# Shaping a minibinder against a DUF6941 family protein

An exposed β-strand poses a two-part chemical problem. Its backbone offers hydrogen bonds to any strand that lines up correctly, while the side chains on either face demand partners of suitable size and polarity. Here the target was a DUF6941 family protein from Staphylococcaceae, possibly a single domain of it, and the binder had 71 residues. All structures and binding outcomes below were predicted by computer, not measured.

Target sequence: MTKVKFIFCDNVEVIESLNHNVQYQITNPIEFIRLKTIPTYFSISMLIVLKDLLNKEETQLTLKIKNPNNVDIYDSGRNPIKPIPSNETFNVNVDLKNLFFDVVGDYKVQLFLDDNLTGEDYFTVLNE

Starting binder: MKKEKKEYIEYDEDGNIKAEVILKIEESENRKKEEYVPKLPDGRTIYKTVILQRFKGGAPILSIDYENDLN

Predicted structure:
């Protein structure tokens, strides 16, 4: 079973270490976005880690974000990824500038593989 | 390095123009980059860049960059 972890943050940078694996620098991991006004446009980044991805053929990855009323504020569309037979993880680095945040509450983040909901998480938008 | 540029019109289900898209593709042995620049009928531009990168000895990375240009 594919396992999905979401890390929401202000920024994700990919750092290639000398002669070794790629590393990630995550700036300001968040569970809450505090906005002075709503509705507004605001930017969010995330790192998505997929473990036990068992597909040996090309897989379609879709990312969606829904507001607390279950309305899509982001839909990546389908993005082909190729299987990595000997690798235990697959990483998705996402940078979303100027999404429209229209309500306070829990925003649902959904990852689909071949149109199957594979992982889900939430971050919270607060008016402060 | 292999480079490709496509220009096409996306249509909705009713046959109306949804977007005029410029797609630039750059591909090498370990990396594929797709840049989408859809221009919407109301003049808005949304930028999308997708990069699939493979590293020796490391996990591959899919990078998705999206920008709603608010100019």
């Amino acid at each position: 079973m594919t396992k999905v972890k979401f890390i929401f943050c202000d920024n994700v940078e990919v750092i290639e270490s000398l002669n070794h694996n790629v590393q990630y620098q995550i700036t300001n991991p968040i569970e809450f976005i505090r906005l002075k006004t709503i509705p507004t446009y605001f930017s969010i980044s995330m790192l998505i880690v997929l473990k036990d991805l068992l597909n040996k053929e090309e897989t379609q990855l879709t990312l969606k974000i829904k507001n607390p009323n279950n309305v899509d504020i982001y839909d990546s569309g389908r993005n082909p990824i190729k299987p990595i037979p000997s690798n235990e993880t697959f990483n998705v680095n996402v940078d979303l500038k100027n999404l429209f945040f229209d309500v306070v509450g829990d925003y649902k983040v959904q990852l689909f593989l071949d149109d199957n909901l594979t992982g889900e998480d939430y971050f919270t938008v607060l008016n402060e | 390095m292999k480079k490709e540029k496509k220009e096409y019109i996306e249509y909705d289900e009713d046959g109306n123009i949804k977007a005029e898209v410029i797609l630039k593709i750059e591909e090498s042995e370990n990396r594929k980059k797709e840049e989408y620049v859809p221009k919407l009928p109301d003049g808005r531009t949304i930028y999308k860049t997708v990069i699939l990168q493979r590293f020796k000895g490391g996990a591959p990375i899919l990078s998705i960059d999206y920008e709603n240009d608010l100019n």

At the outset, binder residues 60 to 68, in its fifth strand, paired with the target backbone from N91 to N98. Binder I61 lay against target V14, V22 and Y24, while L62 and Y66 met other hydrophobic patches. Each step altered the best design so far, called the template, and was compared with it.

## Step 1: P60→V

P60→V made a poorer predicted binder. In the template, this fifth-strand proline rested on target F90 and formed a backbone hydrogen bond with N91. Valine usually suits strands, but the variant could not be placed reliably on the target, leaving no contacts to explain the loss. The starting design remained the template.

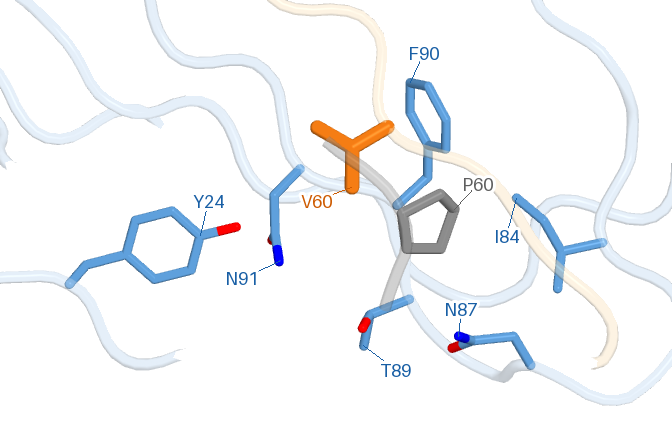
P60→V laid onto the earlier pose near target I84, T89, F90 and N91, with the old side chain gray, the new one orange and target residues blue. Dashes in these pictures mark polar contacts in a single prediction; the discussion ignores those that don't recur across predictions.

## Step 2: K56→P

With K56→P, the design became a better predicted binder and the new template. Position 56 lies in the loop leading into the fifth strand, and neither residue touched the target consistently. Proline restricts the backbone, so it may have helped by steadying the turn.

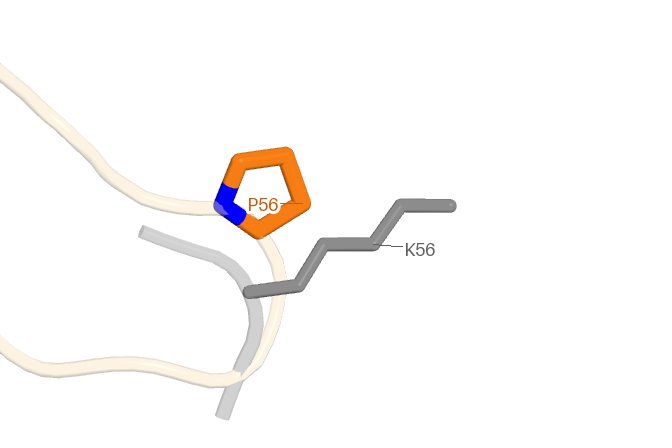
K56→P, with no target residue close enough to draw.

## Step 3: E67→D

E67→D yielded a poorer predicted binder and was dropped. Both acidic side chains lay against target K97, so the contacts alone do not explain the difference. Aspartate is one methylene shorter and less inclined to form strands, either of which might matter here.

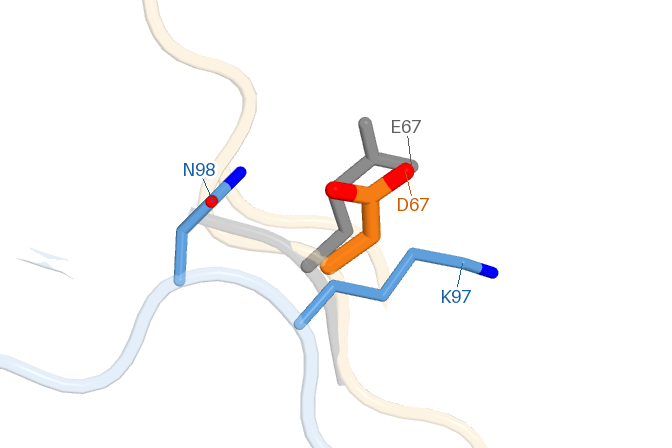
E67→D beside target K97 and N98.

## Step 4: P56→G

A far poorer predicted binder came from P56→G. Neither loop residue held a steady target contact, but the surroundings shifted. Binder L52 left target F90, while Q53 gained a hydrogen bond to the backbone of target P80, F55 met target K82, and I64 met target V94. Glycine's flexibility may have loosened the turn, and the added contacts did not compensate. Proline stayed.

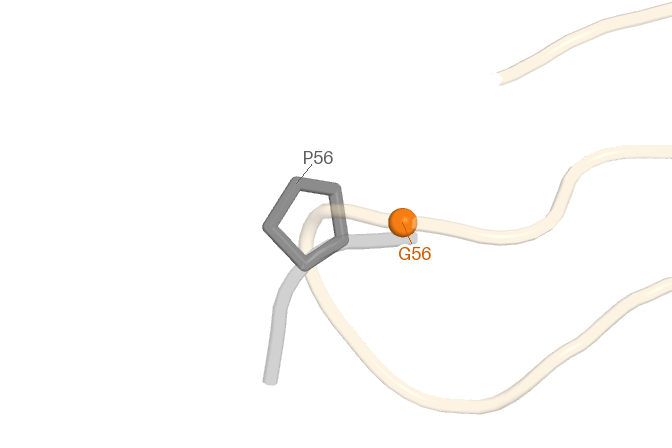
P56→G with the old binder laid onto the new pose and no target residue close enough to draw.

## Step 5: N68→D

N68→D also produced a poorer predicted binder. At the end of the fifth strand, asparagine had packed against target N98 and hydrogen-bonded to its backbone. Aspartate lost both interactions, keeping only the bonds from its own backbone to target K97 and N98. A likely reason is that an amide can donate a hydrogen bond and a carboxylate cannot. The template kept N68.

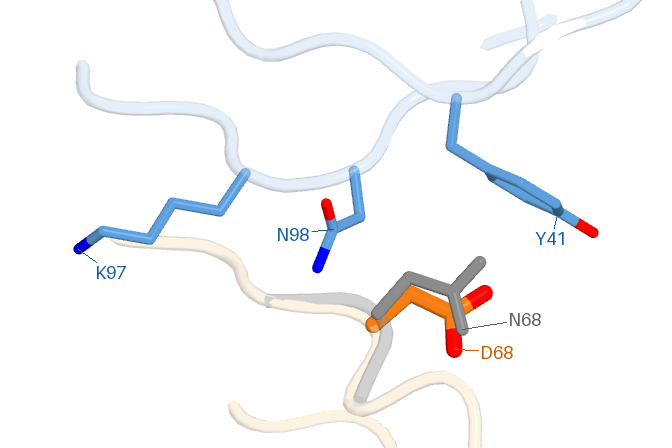
N68→D among target Y41, K97 and N98.

## Step 6: F55→Y + A59→Q + P60→V

Together, F55→Y + A59→Q + P60→V gave a better predicted binder, and all three entered the template. In the fourth strand, F55 had been lying against target S17, whereas tyrosine covered V14, E16 and V22. Glutamine at 59 packed against target V22, which alanine had only grazed.

V60 retained proline's contacts with target I84, F90 and N91 and added a backbone hydrogen bond to T89, plausibly because valine has the backbone NH that proline lacks. Binder G58 also paired with target T89, extending the sheet. Elsewhere, L52 moved from target F90 to I81, I64 reached target V92, and I61 lost target V22.

No single substitution can take the credit. P60→V alone had been unfavorable in step 1, so its effect seems to depend on its neighbors.

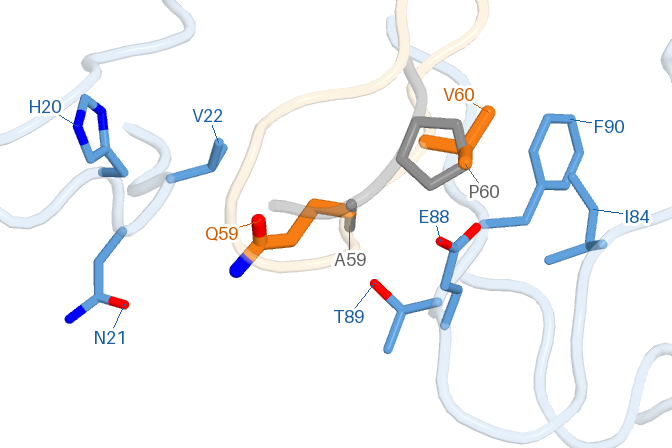
A59→Q and P60→V near target N21, V22, I84, T89 and F90.

## Step 7: Y36→F

Y36→F left predicted binding about the same and was not kept. This third-strand position had no regular contact with the target, with or without the hydroxyl group.

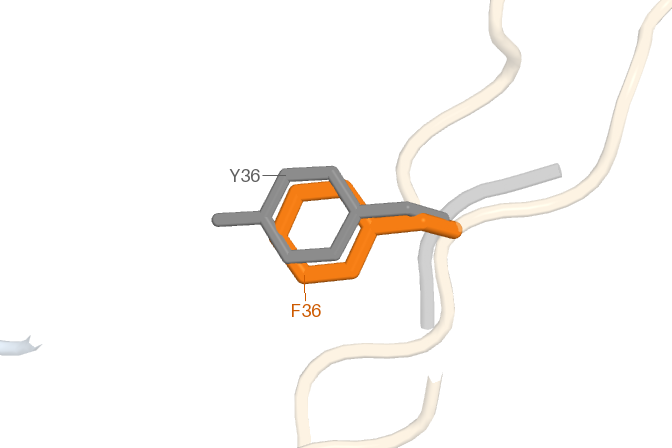
Y36→F, with no target residue within drawing range.

## Step 8: D65→S

After D65→S, the design was neither a better nor a poorer predicted binder. Serine removed a negative charge close to target D95 and only brushed that residue. Meanwhile, binder L52 lost target I81 and I64 lost target V92. Either the repulsion was mild or these losses offset its relief. The template retained D65.

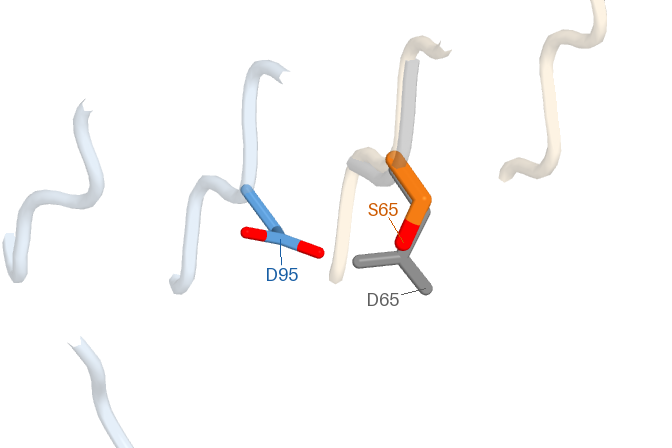
D65→S next to target D95.

## Step 9: P38→F

P38→F resulted in a better predicted binder and was carried forward. Neither residue at this third-strand position touched the target steadily, and the only interface change was that binder I64 lost target V92. The contacts therefore do not account for the gain. Replacing a proline within a strand may have favored the binder's own fold.

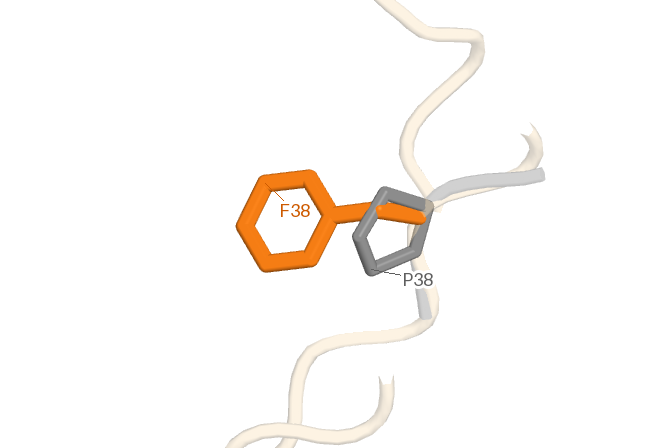
P38→F, with no target residue near enough to show.

## Step 10: P56→Y

P56→Y gave a comparable predicted binder, so proline remained. By now P56 lay against target H20. Tyrosine did likewise, and binder Y55 regained target V14. Proline's rigidity was apparently not essential in this template, perhaps because another ring could serve against the histidine.

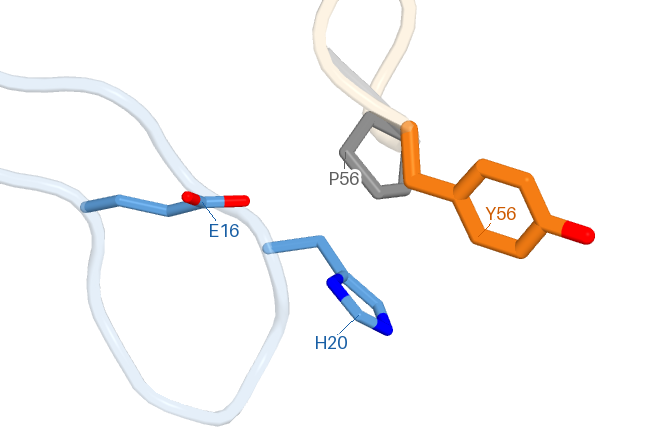
P56→Y near target E16 and H20.

## Step 11: Y55→I + L62→Y + N68→Q

The combination Y55→I + L62→Y + N68→Q was a far poorer predicted binder and was discarded. Isoleucine at 55 held target V22 but lost E16, and neighboring P56 lost target H20. The larger, more polar tyrosine at 62 kept target F90 and V92 but exchanged target L61 for N79 and I81. Glutamine at 68 preserved the hydrogen bonds but no longer packed against target N98. Any of these changes could have contributed.

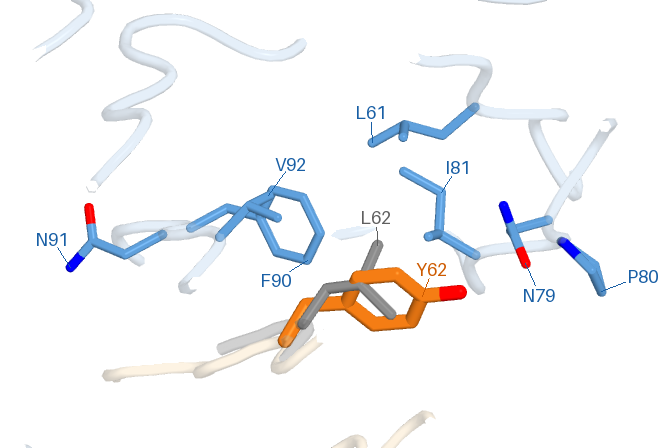
L62→Y among target L61, N79, I81, F90 and V92.

## Step 12: L52→N

L52→N made little difference to predicted binding. Leucine in the fourth strand had rested on target I81, whereas the polar asparagine merely skimmed P80 and I81. This hydrophobic contact evidently contributed little. The template was unchanged.

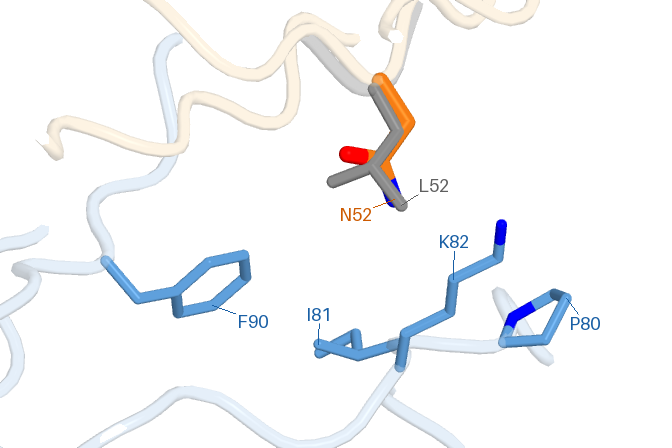
L52→N beside target P80, I81 and K82.

## Step 13: L52→F

With L52→F, the design was again a similar predicted binder, and leucine stayed. The ring spread across target I81, K82 and I84. Binder R54 gained a hydrogen bond to the backbone of target P83, and L62 reached target I81. Since neither less nor more contact changed the outcome, position 52 appeared permissive.

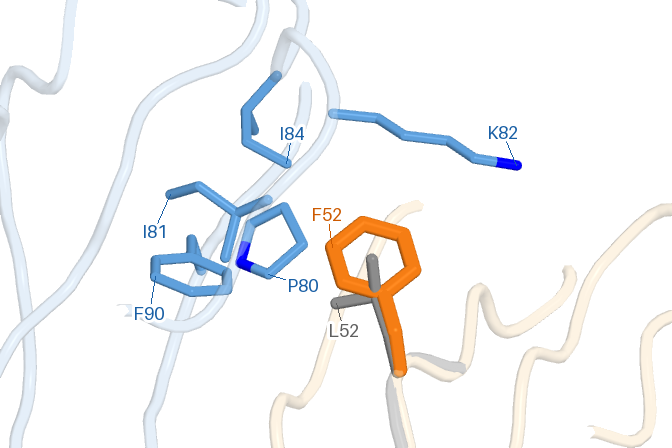
L52→F near target I81, K82, I84 and F90.

## Step 14: Q59→F

Q59→F turned the design into a far poorer predicted binder and was rejected. Glutamine had packed against target V22 near the start of the fifth strand, but with phenylalanine no dependable binding pose emerged. A bulky, rigid ring may not fit where a flexible amide did, although there were no contacts to confirm this.

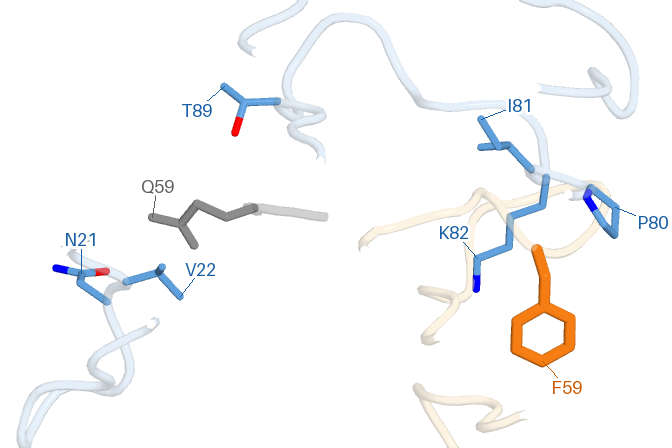
Q59→F laid onto the earlier pose near target N21, V22 and T89.

## Step 15: V50→I + R54→K + Y66→F

V50→I + R54→K + Y66→F amounted to an equivalent predicted binder and was not adopted. Both residues at 50 only grazed target N79. Lysine at 54 kept the salt bridge to target E88, while losing arginine's packing there and its proximity to the like-charged target K82. Phenylalanine at 66 preserved the packing against target Y74, L96 and L99, suggesting that the ring mattered more than the hydroxyl. Binder I64 also regained target V92.

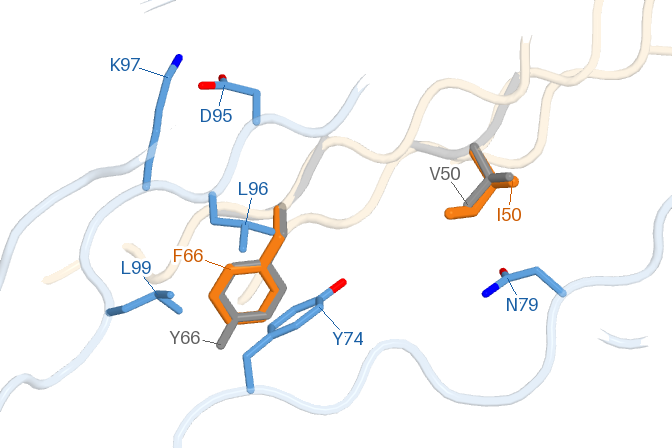
Y66→F and V50→I with target Y74, N79, L96 and L99.

## Step 16: E29→Q

Predicted binding was essentially unmoved by E29→Q. The substitution removed a charge from a loop with no lasting target contact, and the template kept glutamate.

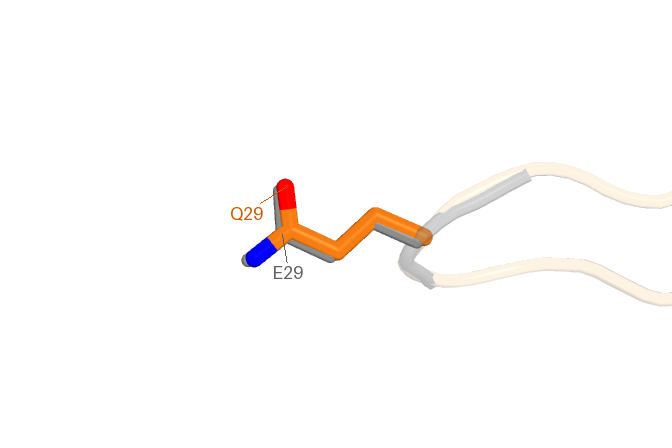
E29→Q, with no target residue close enough to appear.

## Step 17: Y55→E + L62→I + E67→A

Y55→E + L62→I + E67→A created a far poorer predicted binder and was set aside. Glutamate at 55 kept target V22 but lost E16, whose like charge may have repelled it. The β-branched isoleucine at 62 traded target L61 for I81, while alanine at 67 still touched target K97.

The disturbance spread along the strand. Binder G58 lost its backbone bond to target T89, V60 lost target I84, and I61 lost target Y24. The responsibility cannot be assigned to one substitution.

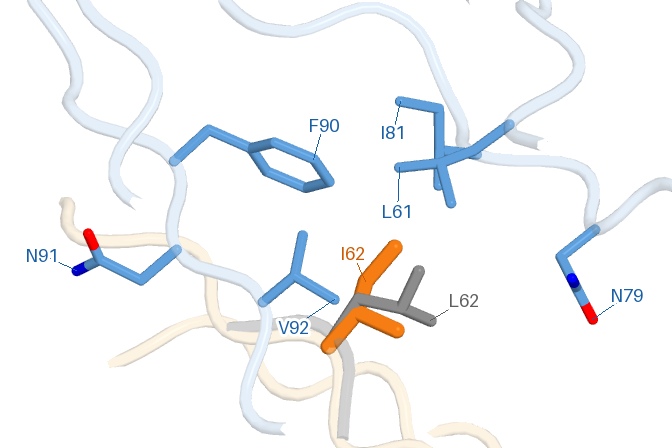
L62→I among target L61, I81, F90 and V92.

## Step 18: Y55→F

Y55→F was about as good a predicted binder as the template, which kept tyrosine. Both rings lay against target E16 and V22. The hydroxyl thus seemed dispensable, hinting that the gain in step 6 owed more to positions 59 and 60.

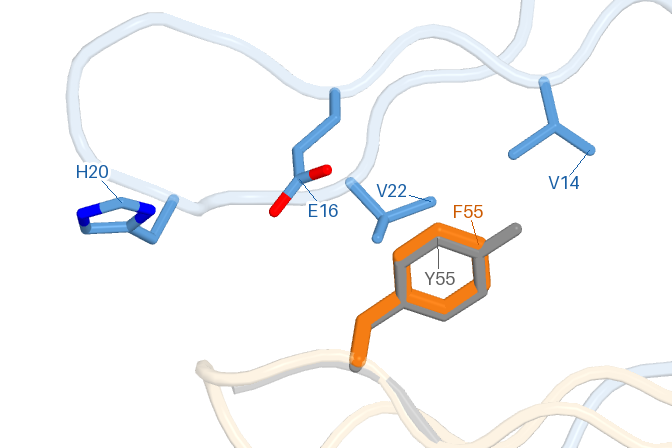
Y55→F near target V14, E16, H20 and V22.

## Step 19: L62→I + D65→A + N68→V

From L62→I + D65→A + N68→V came a far poorer predicted binder, which was not retained. Isoleucine at 62 kept its backbone pairing and target V92, and gained I81, but lost target L61 and F90. Alanine at 65 removed the charge beside target D95. Valine at 68 lost asparagine's packing and side-chain hydrogen bond with target N98.

All three variants that replaced L62 lost target L61 and fared much worse. That suggests leucine's shape mattered, although it was never changed alone.

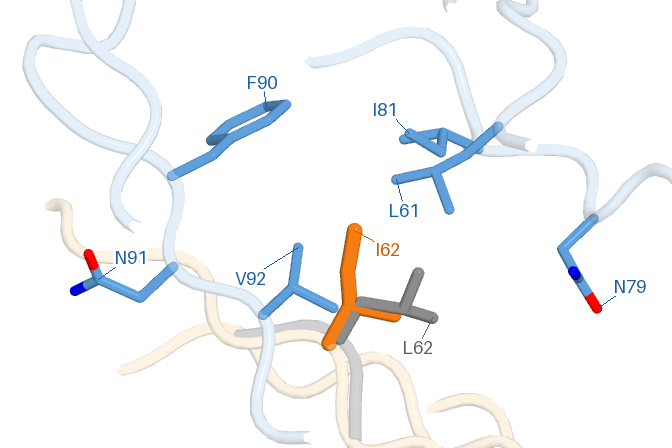
L62→I beside target L61, N79, I81, F90 and V92.

## What this target wants from a binder

The best design came from step 9 and carried P38→F + F55→Y + K56→P + A59→Q + P60→V. It was a far better predicted binder than the starting design, with a confidently modelled interface.

Final binder: MKKEKKEYIEYDEDGNIKAEVILKIEESENRKKEEYVFKLPDGRTIYKTVILQRYPGGQVILSIDYENDLN

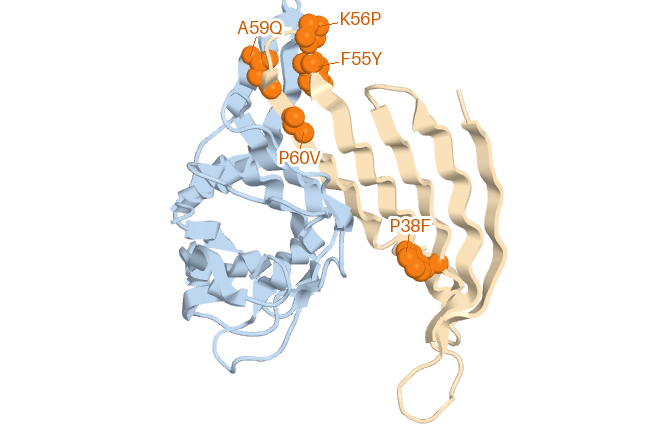
The final complex, with the target pale blue, the binder pale orange and side chains that differ from the start as orange spheres.

The predictions favor a binder strand, residues 58 to 68, that pairs with the target backbone from T89 to N98. Hydrophobic side chains line it: V60 against target I84 and F90, I61 against target V14, V22 and Y24, L62 against target L61, F90 and V92, and an aromatic ring at 66 against target Y74, L96 and L99. Glutamate at 67 and asparagine at 68 suit target K97 and N98.

Around the turn, the models favor an aromatic residue at 55, proline or tyrosine at 56, and glutamine at 59 paired with valine at 60. Away from the interface, they prefer phenylalanine to proline at 38. Positions 29, 36, 52 and 65 tolerated the individual changes tried.

The predictions argue against glycine at 56, phenylalanine at 59, aspartate at 67 or 68, and valine at 60 without its accompanying changes. Less certainly, because the evidence came from combined substitutions, they also discourage replacing L62 or removing the ring at 55.